Engineer: The target is male specific serum polypeptide beta 2, from Tephritidae: MKYFIVILAAVVLAQAADDDYKLKTPEEFNAMARECHREFPFSKELQNQEDNLDFSDDETVRKYEVCFYRKLGILDADNNFNGDRLVKQFEAVLDVEGIEQKVNNCVDKNEQGRPVDEYVSRIQRCIDKTDIAPNLLKVIGKL

The starting design is a 63-residue minibinder: PKSFTPEQKKEAIELVRELARRKKTGANKKDPEEQRRIVQRLRSVFEEAGLGDLFEVVKFFLR

Backbone model:
Amino acid sequence: MKYFIVILAAVVLAQAADDDYKLKTPEEFNAMARECHREFPFSKELQNQEDNLDFSDDETVRKYEVCFYRKLGILDADNNFNGDRLVKQFEAVLDVEGIEQKVNNCVDKNEQGRPVDEYVSRIQRCIDKTDIAPNLLKVIGKL
Amino acid sequence: PKSFTPEQKKEAIELVRELARRKKTGANKKDPEEQRRIVQRLRSVFEEAGLGDLFEVVKFFLR
Repeated sequence: MKYFIVILAAVVLAQAADDDYKLKTPEEFNAMARECHREFPFSKELQNQEDNLDFSDDETVRKYEVCFYRKLGILDADNNFNGDRLVKQFEAVLDVEGIEQKVNNCVDKNEQGRPVDEYVSRIQRCIDKTDIAPNLLKVIGKL
Repeated sequence: PKSFTPEQKKEAIELVRELARRKKTGANKKDPEEQRRIVQRLRSVFEEAGLGDLFEVVKFFLR
């Protein structure tokens, strides 16, 4: 009976400690990007914007981003954005102080009930204002 | 798998920093020809290093 209680407590603690989220590889990212481009085809103009890292606010681009975050397992079927999973994905490729705080400061509960593509775009634009993207340079340097 | 040389790494870092500066100031919209040249050069640096498949990851983080 003592060993059962100890074993049960250890199992509960282990489950509370970790989300079992699986990180995505560069190959998986590329596959998801192809799938989402197939589902939400870009016009020639939007393809040019993507190729130049010069996106404007466009509904097709926002829908593509929703598709991508769902395939990454960061946006769930109920449209909850899992900031902790995004943090894990960034930490796998970046060495940035305070990633968790920076990401979680951008994630909200969509209390105003905006369409999911606008909600995701708001989070993305907030993250774009952090120093996370410049610190991608440390990952590039380690390659 | 391939990797960056020190020269390629330095250039890639500078190009990413320049793209960030241009987005912040709006220069990406005001001077689209230079934007295209910088992005094409960044893509080329990745491709020359054999890292072209990682460029999609770079695009995700630079949105």

How does it sit?

Analyst: All structures and outcomes here come from computation, not experiment. The binder's third helix lays Phe60 against target Phe29, Phe68 and Tyr69, and Phe61 against target Phe90 and Leu136. Its terminal Arg63 pairs with target Glu50 and Glu65. Its second helix meets target Asn52 and Leu53, and its first covers target Leu137.

Engineer: Binder Arg36 rests on target Asn52, and binder Glu56 on target Asn30. Is R36K with E56W a help, a hindrance, or neither?

Analyst: Neither, in the predictions, so the start remains the working design. Lys36 keeps the old contact, while Trp56 reaches target Pro26 and Phe29. The pose shifts and contacts near the target's C-terminus go, perhaps cancelling any gain.

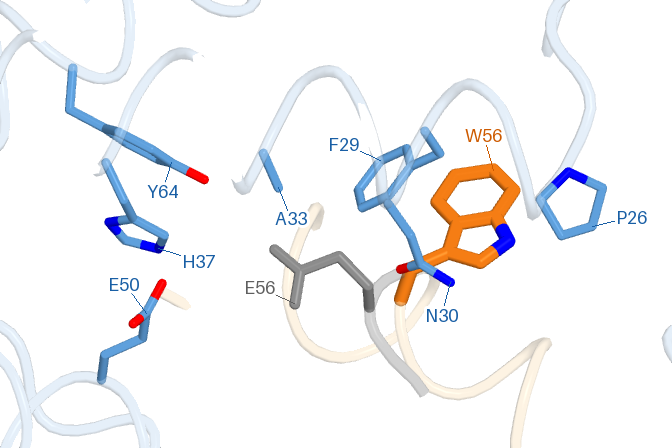
E56W, old side chain gray and new orange, with target residues including Pro26, Phe29 and Asn30 in blue. Throughout, dashed lines are the polar contacts of just the one model drawn; a bond that most other predictions lack is treated as absent in the text.

Engineer: Binder Lys59 lies against target Glu50 and Leu53. True or false: R36K with K59I weakens binding.

Analyst: True, predicted binding drops. The binder has no reliable placement, so contacts cannot explain why.

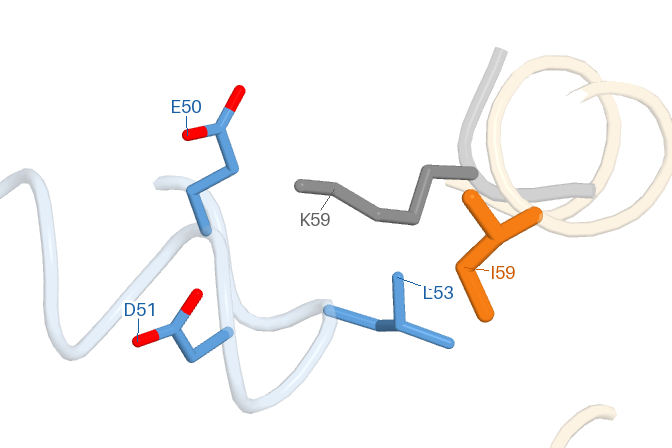
K59I beside target Glu50, Asp51 and Leu53.

Engineer: Binder Arg43 grazes target Asp51, and binder Leu54 meets target Pro26 and Leu143. R43K with L54V: keep, cut, or indifferent?

Analyst: Indifferent; modelled binding is flat. Neither new residue holds a steady contact, suggesting the old ones contribute little here.

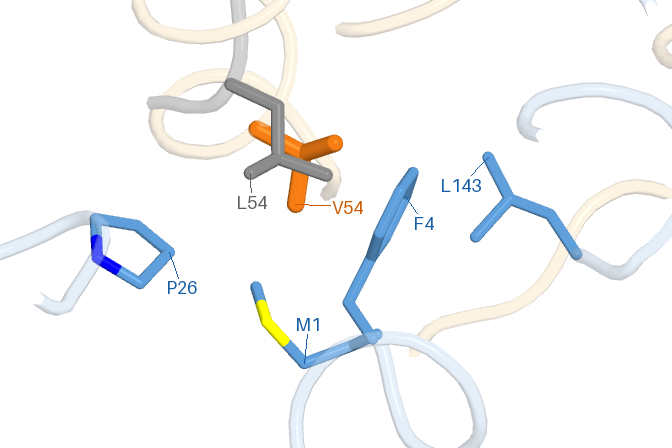
L54V near target Pro26 and Leu143.

Engineer: Binder Phe60 sits among the target's aromatic rings, and binder Arg63 by its glutamates. Does F60P with R63K improve affinity?

Analyst: No, predicted affinity drops, and the pose becomes uncertain. Proline removes the aromatic ring and probably disrupts the helix, though neither swap is tested alone.

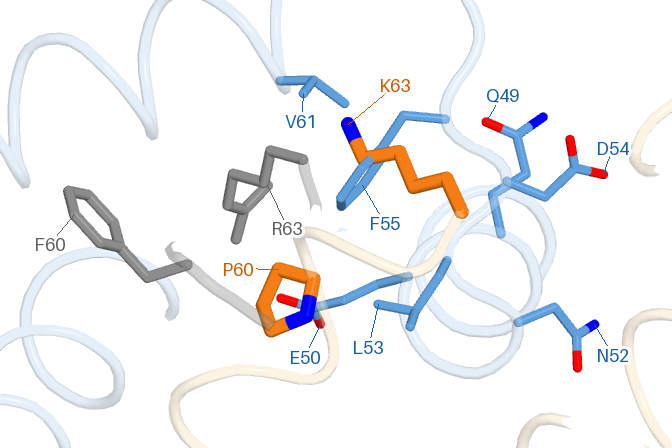
R63K and F60P laid onto the earlier pose, near target Glu50, Leu53 and Phe55.

Engineer: Back to binder Arg43, near target Asp51, and binder Lys59, on target Glu50 and Leu53. Is R43Y with K59V bad news?

Analyst: No, the prediction is neutral. Tyr43 finds no lasting partner, while Val59 still touches target Leu53. The lysine's charge therefore seems dispensable.

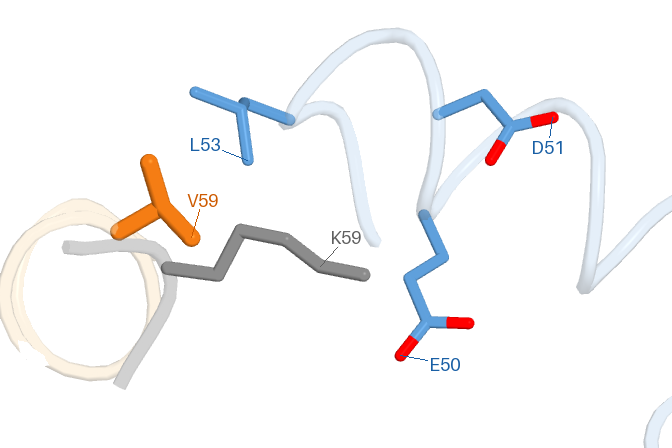
K59V beside target Glu50, Asp51 and Leu53.

Engineer: Binder Val16 touches target Leu137, and binder Arg36 target Asn52. Imagine V16W with R36Y. How would affinity compare?

Analyst: It is expected to be comparable. Trp16 spreads over target Leu136, Leu137 and Ile140, and Tyr36 meets target Asp51 and Asn52. Losses elsewhere, including binder Lys23's salt bridge to target Asp128, may offset that.

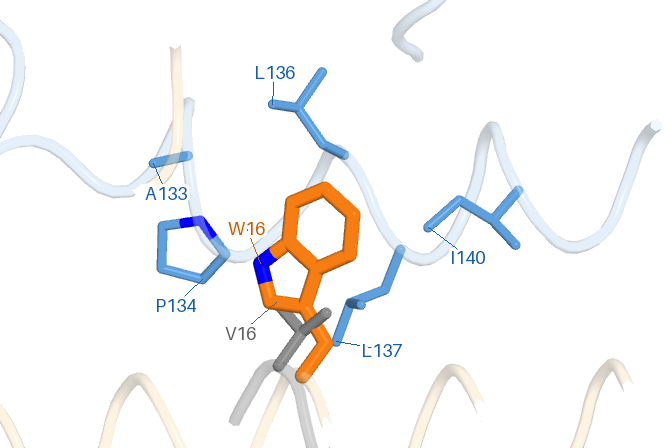
V16W with target Leu136, Leu137 and Ile140.

Engineer: Binder Phe4 leans on target Ile140 and Leu143, and binder Asn28 hydrogen-bonds to target Asp54. Your verdict on F4L with N28Q?

Analyst: Neither help nor hindrance, as modelled. Leu4 only brushes target Leu143, and Gln28 touches target Asp54 without the hydrogen bond. Neither original loop interaction looks essential.

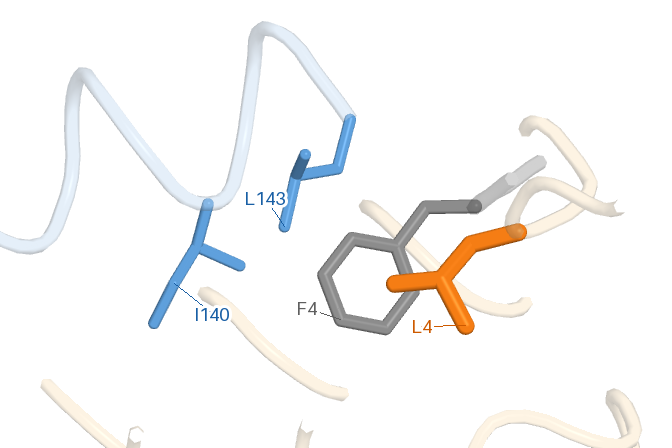
F4L near target Ile140 and Leu143.

Engineer: Binder Leu62 contacts target Leu53, and binder Phe60 the aromatic cluster. True or false: F60P with L62F binds less well.

Analyst: True, by prediction, and no dependable pose emerges. Both steps containing F60P lose ground, which points toward the proline without proving it.

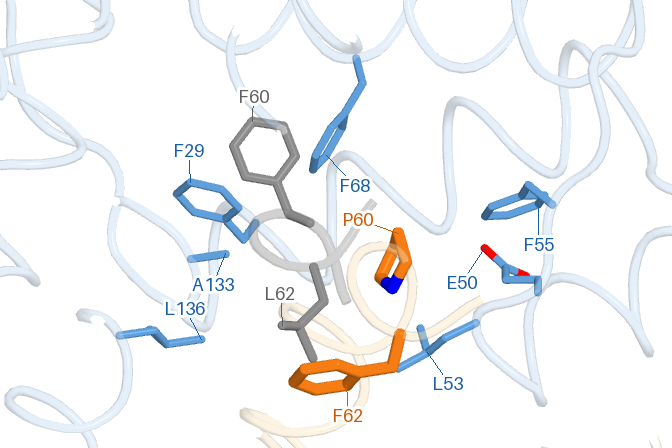
L62F and F60P laid onto the earlier pose, near target Phe29, Leu53 and Phe68.

Engineer: V16I alone changes the binder valine on target Leu137. Keep, cut, or indifferent?

Analyst: Indifferent; computed binding is level. Ile16 touches the same leucine, so extra bulk apparently adds little.

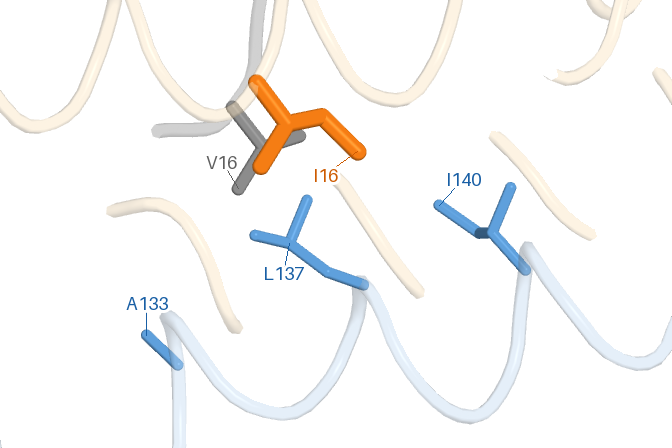
V16I with target Ala133, Leu137 and Ile140.

Engineer: Binder Asn28 bonds to target Asp54, and binder Phe61 lies on target Phe90 and Leu136. Does N28Q with F61Y improve affinity?

Analyst: Yes, predicted affinity improves, and both enter the working design. Gln28 rests on target Asp54. Tyr61 keeps the ring's partners, adds target Val93 and Leu94, and hydrogen-bonds to the backbone of target Gln89. A hydroxyl anchoring a well-packed ring is the likely reason, although F61Y is not isolated.

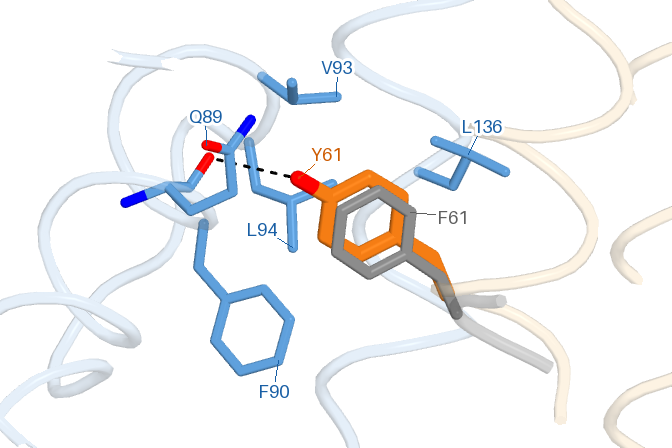
F61Y among target Gln89, Phe90, Val93, Leu94 and Leu136.

Engineer: Binder Ala20 skims target Pro134, and binder Lys29 forms a salt bridge with target Asp54. Is A20F with K29N bad news?

Analyst: No, it is neutral for modelled binding. Phe20 covers target Ala133 and Pro134, while Asn29 gives up the salt bridge, possibly an even trade.

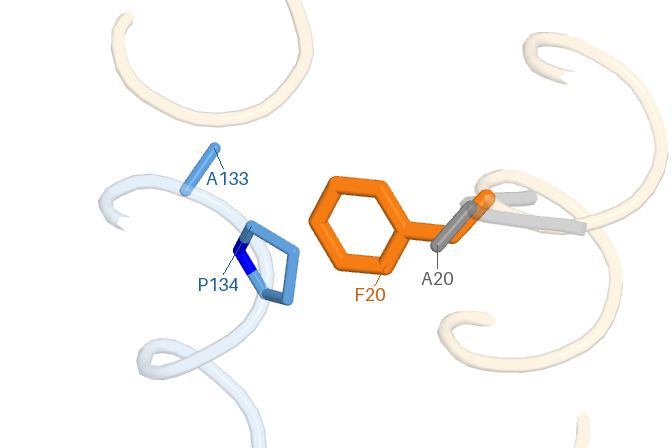
A20F beside target Ala133 and Pro134.

Engineer: Binder Ser3 grazes target Leu143, and binder Glu56 now meets target Phe29, Asn30 and Ala33. How would S3T with E56R compare?

Analyst: Lower in predicted affinity than the working design. Thr3 bonds to the backbone of target Leu143, but Arg56 retains only target Asn30. Since tryptophan is tolerated there, reduced packing or reversed charge may matter more than size, though the swaps are not separated.

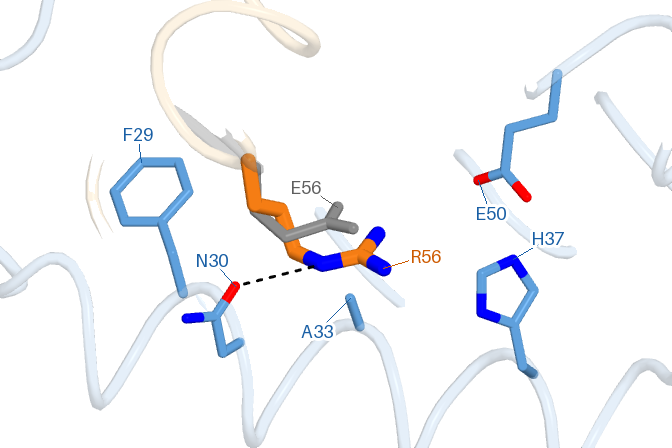
E56R near target Phe29, Asn30 and Ala33.

Engineer: A20G trims the binder alanine that skims target Pro134. Help, hindrance, or neither?

Analyst: Neither, as computed. Gly20 still skims that proline. With phenylalanine also tolerated, this position seems peripheral.

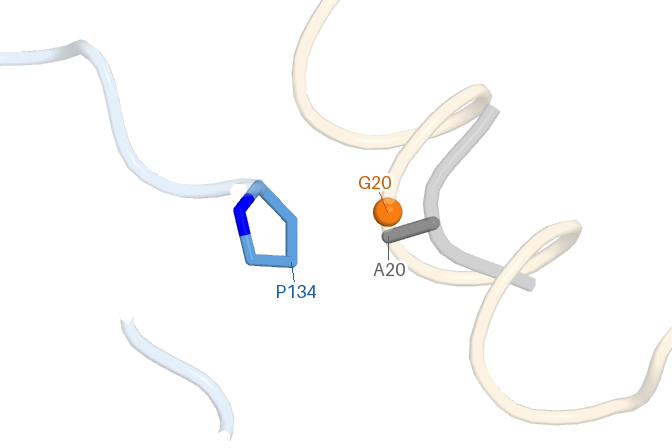
A20G beside target Pro134.

Engineer: Binder Ile13 touches target Leu137 and Ile140, while binder Phe55 has no stable target contact. True or false: I13M with F55M weakens binding.

Analyst: False; predicted binding is far better, and both join the working design. Met13 keeps the same partners and Met55 still has none. Elsewhere, binder Arg43 bonds to the backbone of target Asp51 and binder Arg63 gains a salt bridge to target Glu50, while some hydrophobic contacts go. Flexible methionines may let the helices settle differently, but the contacts do not clearly explain so large a gain.

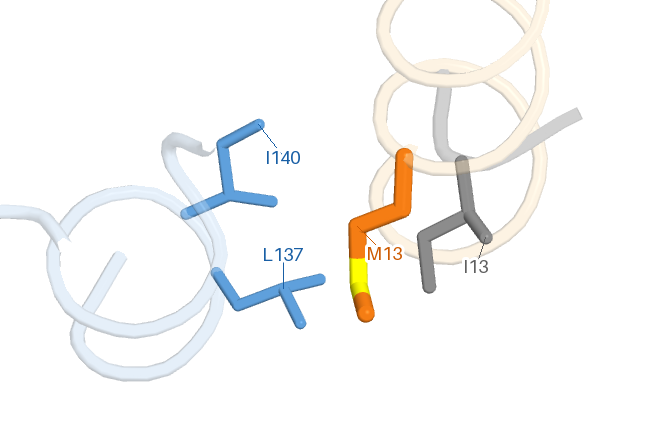
I13M against target Leu137 and Ile140.

Engineer: Binder Phe46 now lacks a steady target contact, and binder Val57 sits on target Pro26 and Phe29. Your call on F46L with V57I?

Analyst: Cut; modelled binding worsens. Neither position changes partners, leaving the cause unclear. Ile57 might crowd its site, or Leu46 might support the binder's fold less well.

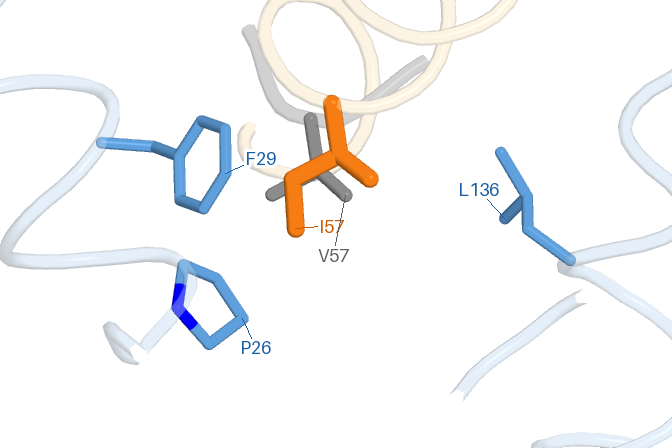
V57I with target Pro26, Phe29 and Leu136.

Engineer: Binder Leu54 touches target Pro26 and Leu143. Does L54S improve affinity?

Analyst: Yes, expected affinity rises, and the working design takes it. Ser54 keeps only target Leu143, while binder Phe46 reaches target Ile140 and Leu143, and binder Val16 regains target Leu137. The small, polar serine may let its neighbours settle closer, whereas valine, paired earlier with R43K, brings no gain.

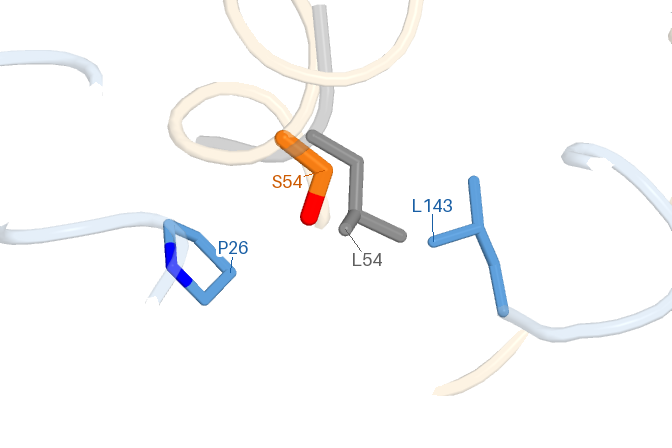
L54S near target Pro26 and Leu143.

Engineer: Binder Gln35 hydrogen-bonds to the backbone of target Asn52, and binder Arg36 rests on that residue. Is Q35V with R36K bad news?

Analyst: Yes, predicted binding suffers badly. Both new residues scarcely reach target Asn52. Valine's side chain cannot make the hydrogen bond, a plausible cause, though R36K may contribute.

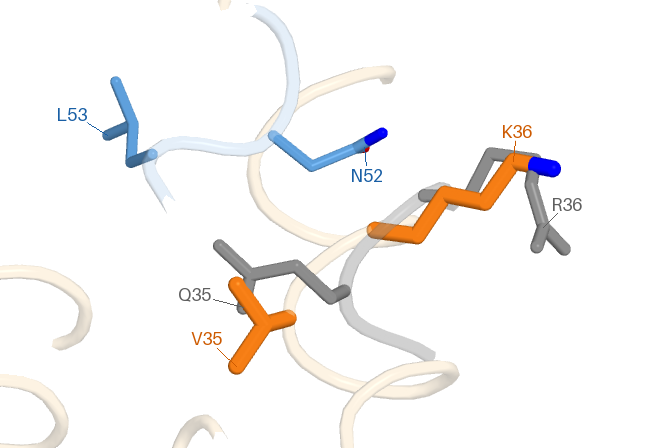
Q35V and R36K beside target Asn52 and Leu53.

Engineer: Which design comes out best overall?

Analyst: The one carrying I13M, N28Q, L54S, F55M and F61Y, predicted to bind far better than the start: PKSFTPEQKKEAMELVRELARRKKTGAQKKDPEEQRRIVQRLRSVFEEAGLGDSMEVVKFYLR

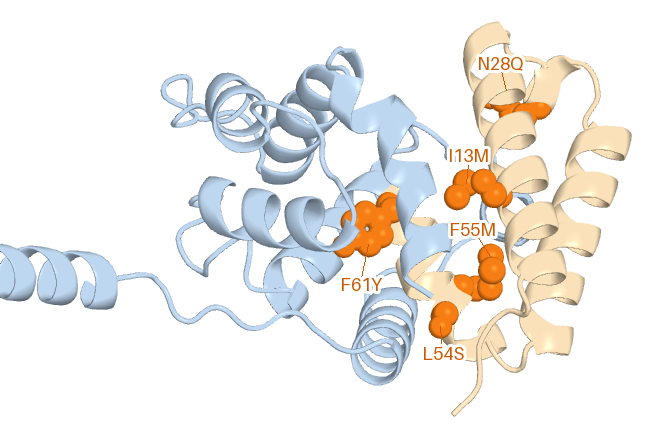
The final complex, target pale blue and binder pale orange, with side chains changed from the start as orange spheres.

Engineer: What does this target want from a binder?

Analyst: The predictions favor an intact third helix with aromatic anchors: binder Phe60 against target Phe29, Phe68 and Tyr69, and binder Tyr61 on target Phe90 while bonding to target Gln89. Polar contacts surround them, with binder Gln35 and Arg43 reading the target's backbone at Asn52 and Asp51, and binder Arg63 pairing with target Glu50 and Glu65.

They also favor a small serine at binder position 54 and methionines together at 13 and 55, while added bulk at 16 or 20 brings no evident benefit. The warnings all come from paired swaps: avoid proline at binder position 60, be wary of arginine at 56, leucine at 46 and isoleucine at 57 or 59, and preserve the hold of binder Gln35 and Arg36 on target Asn52.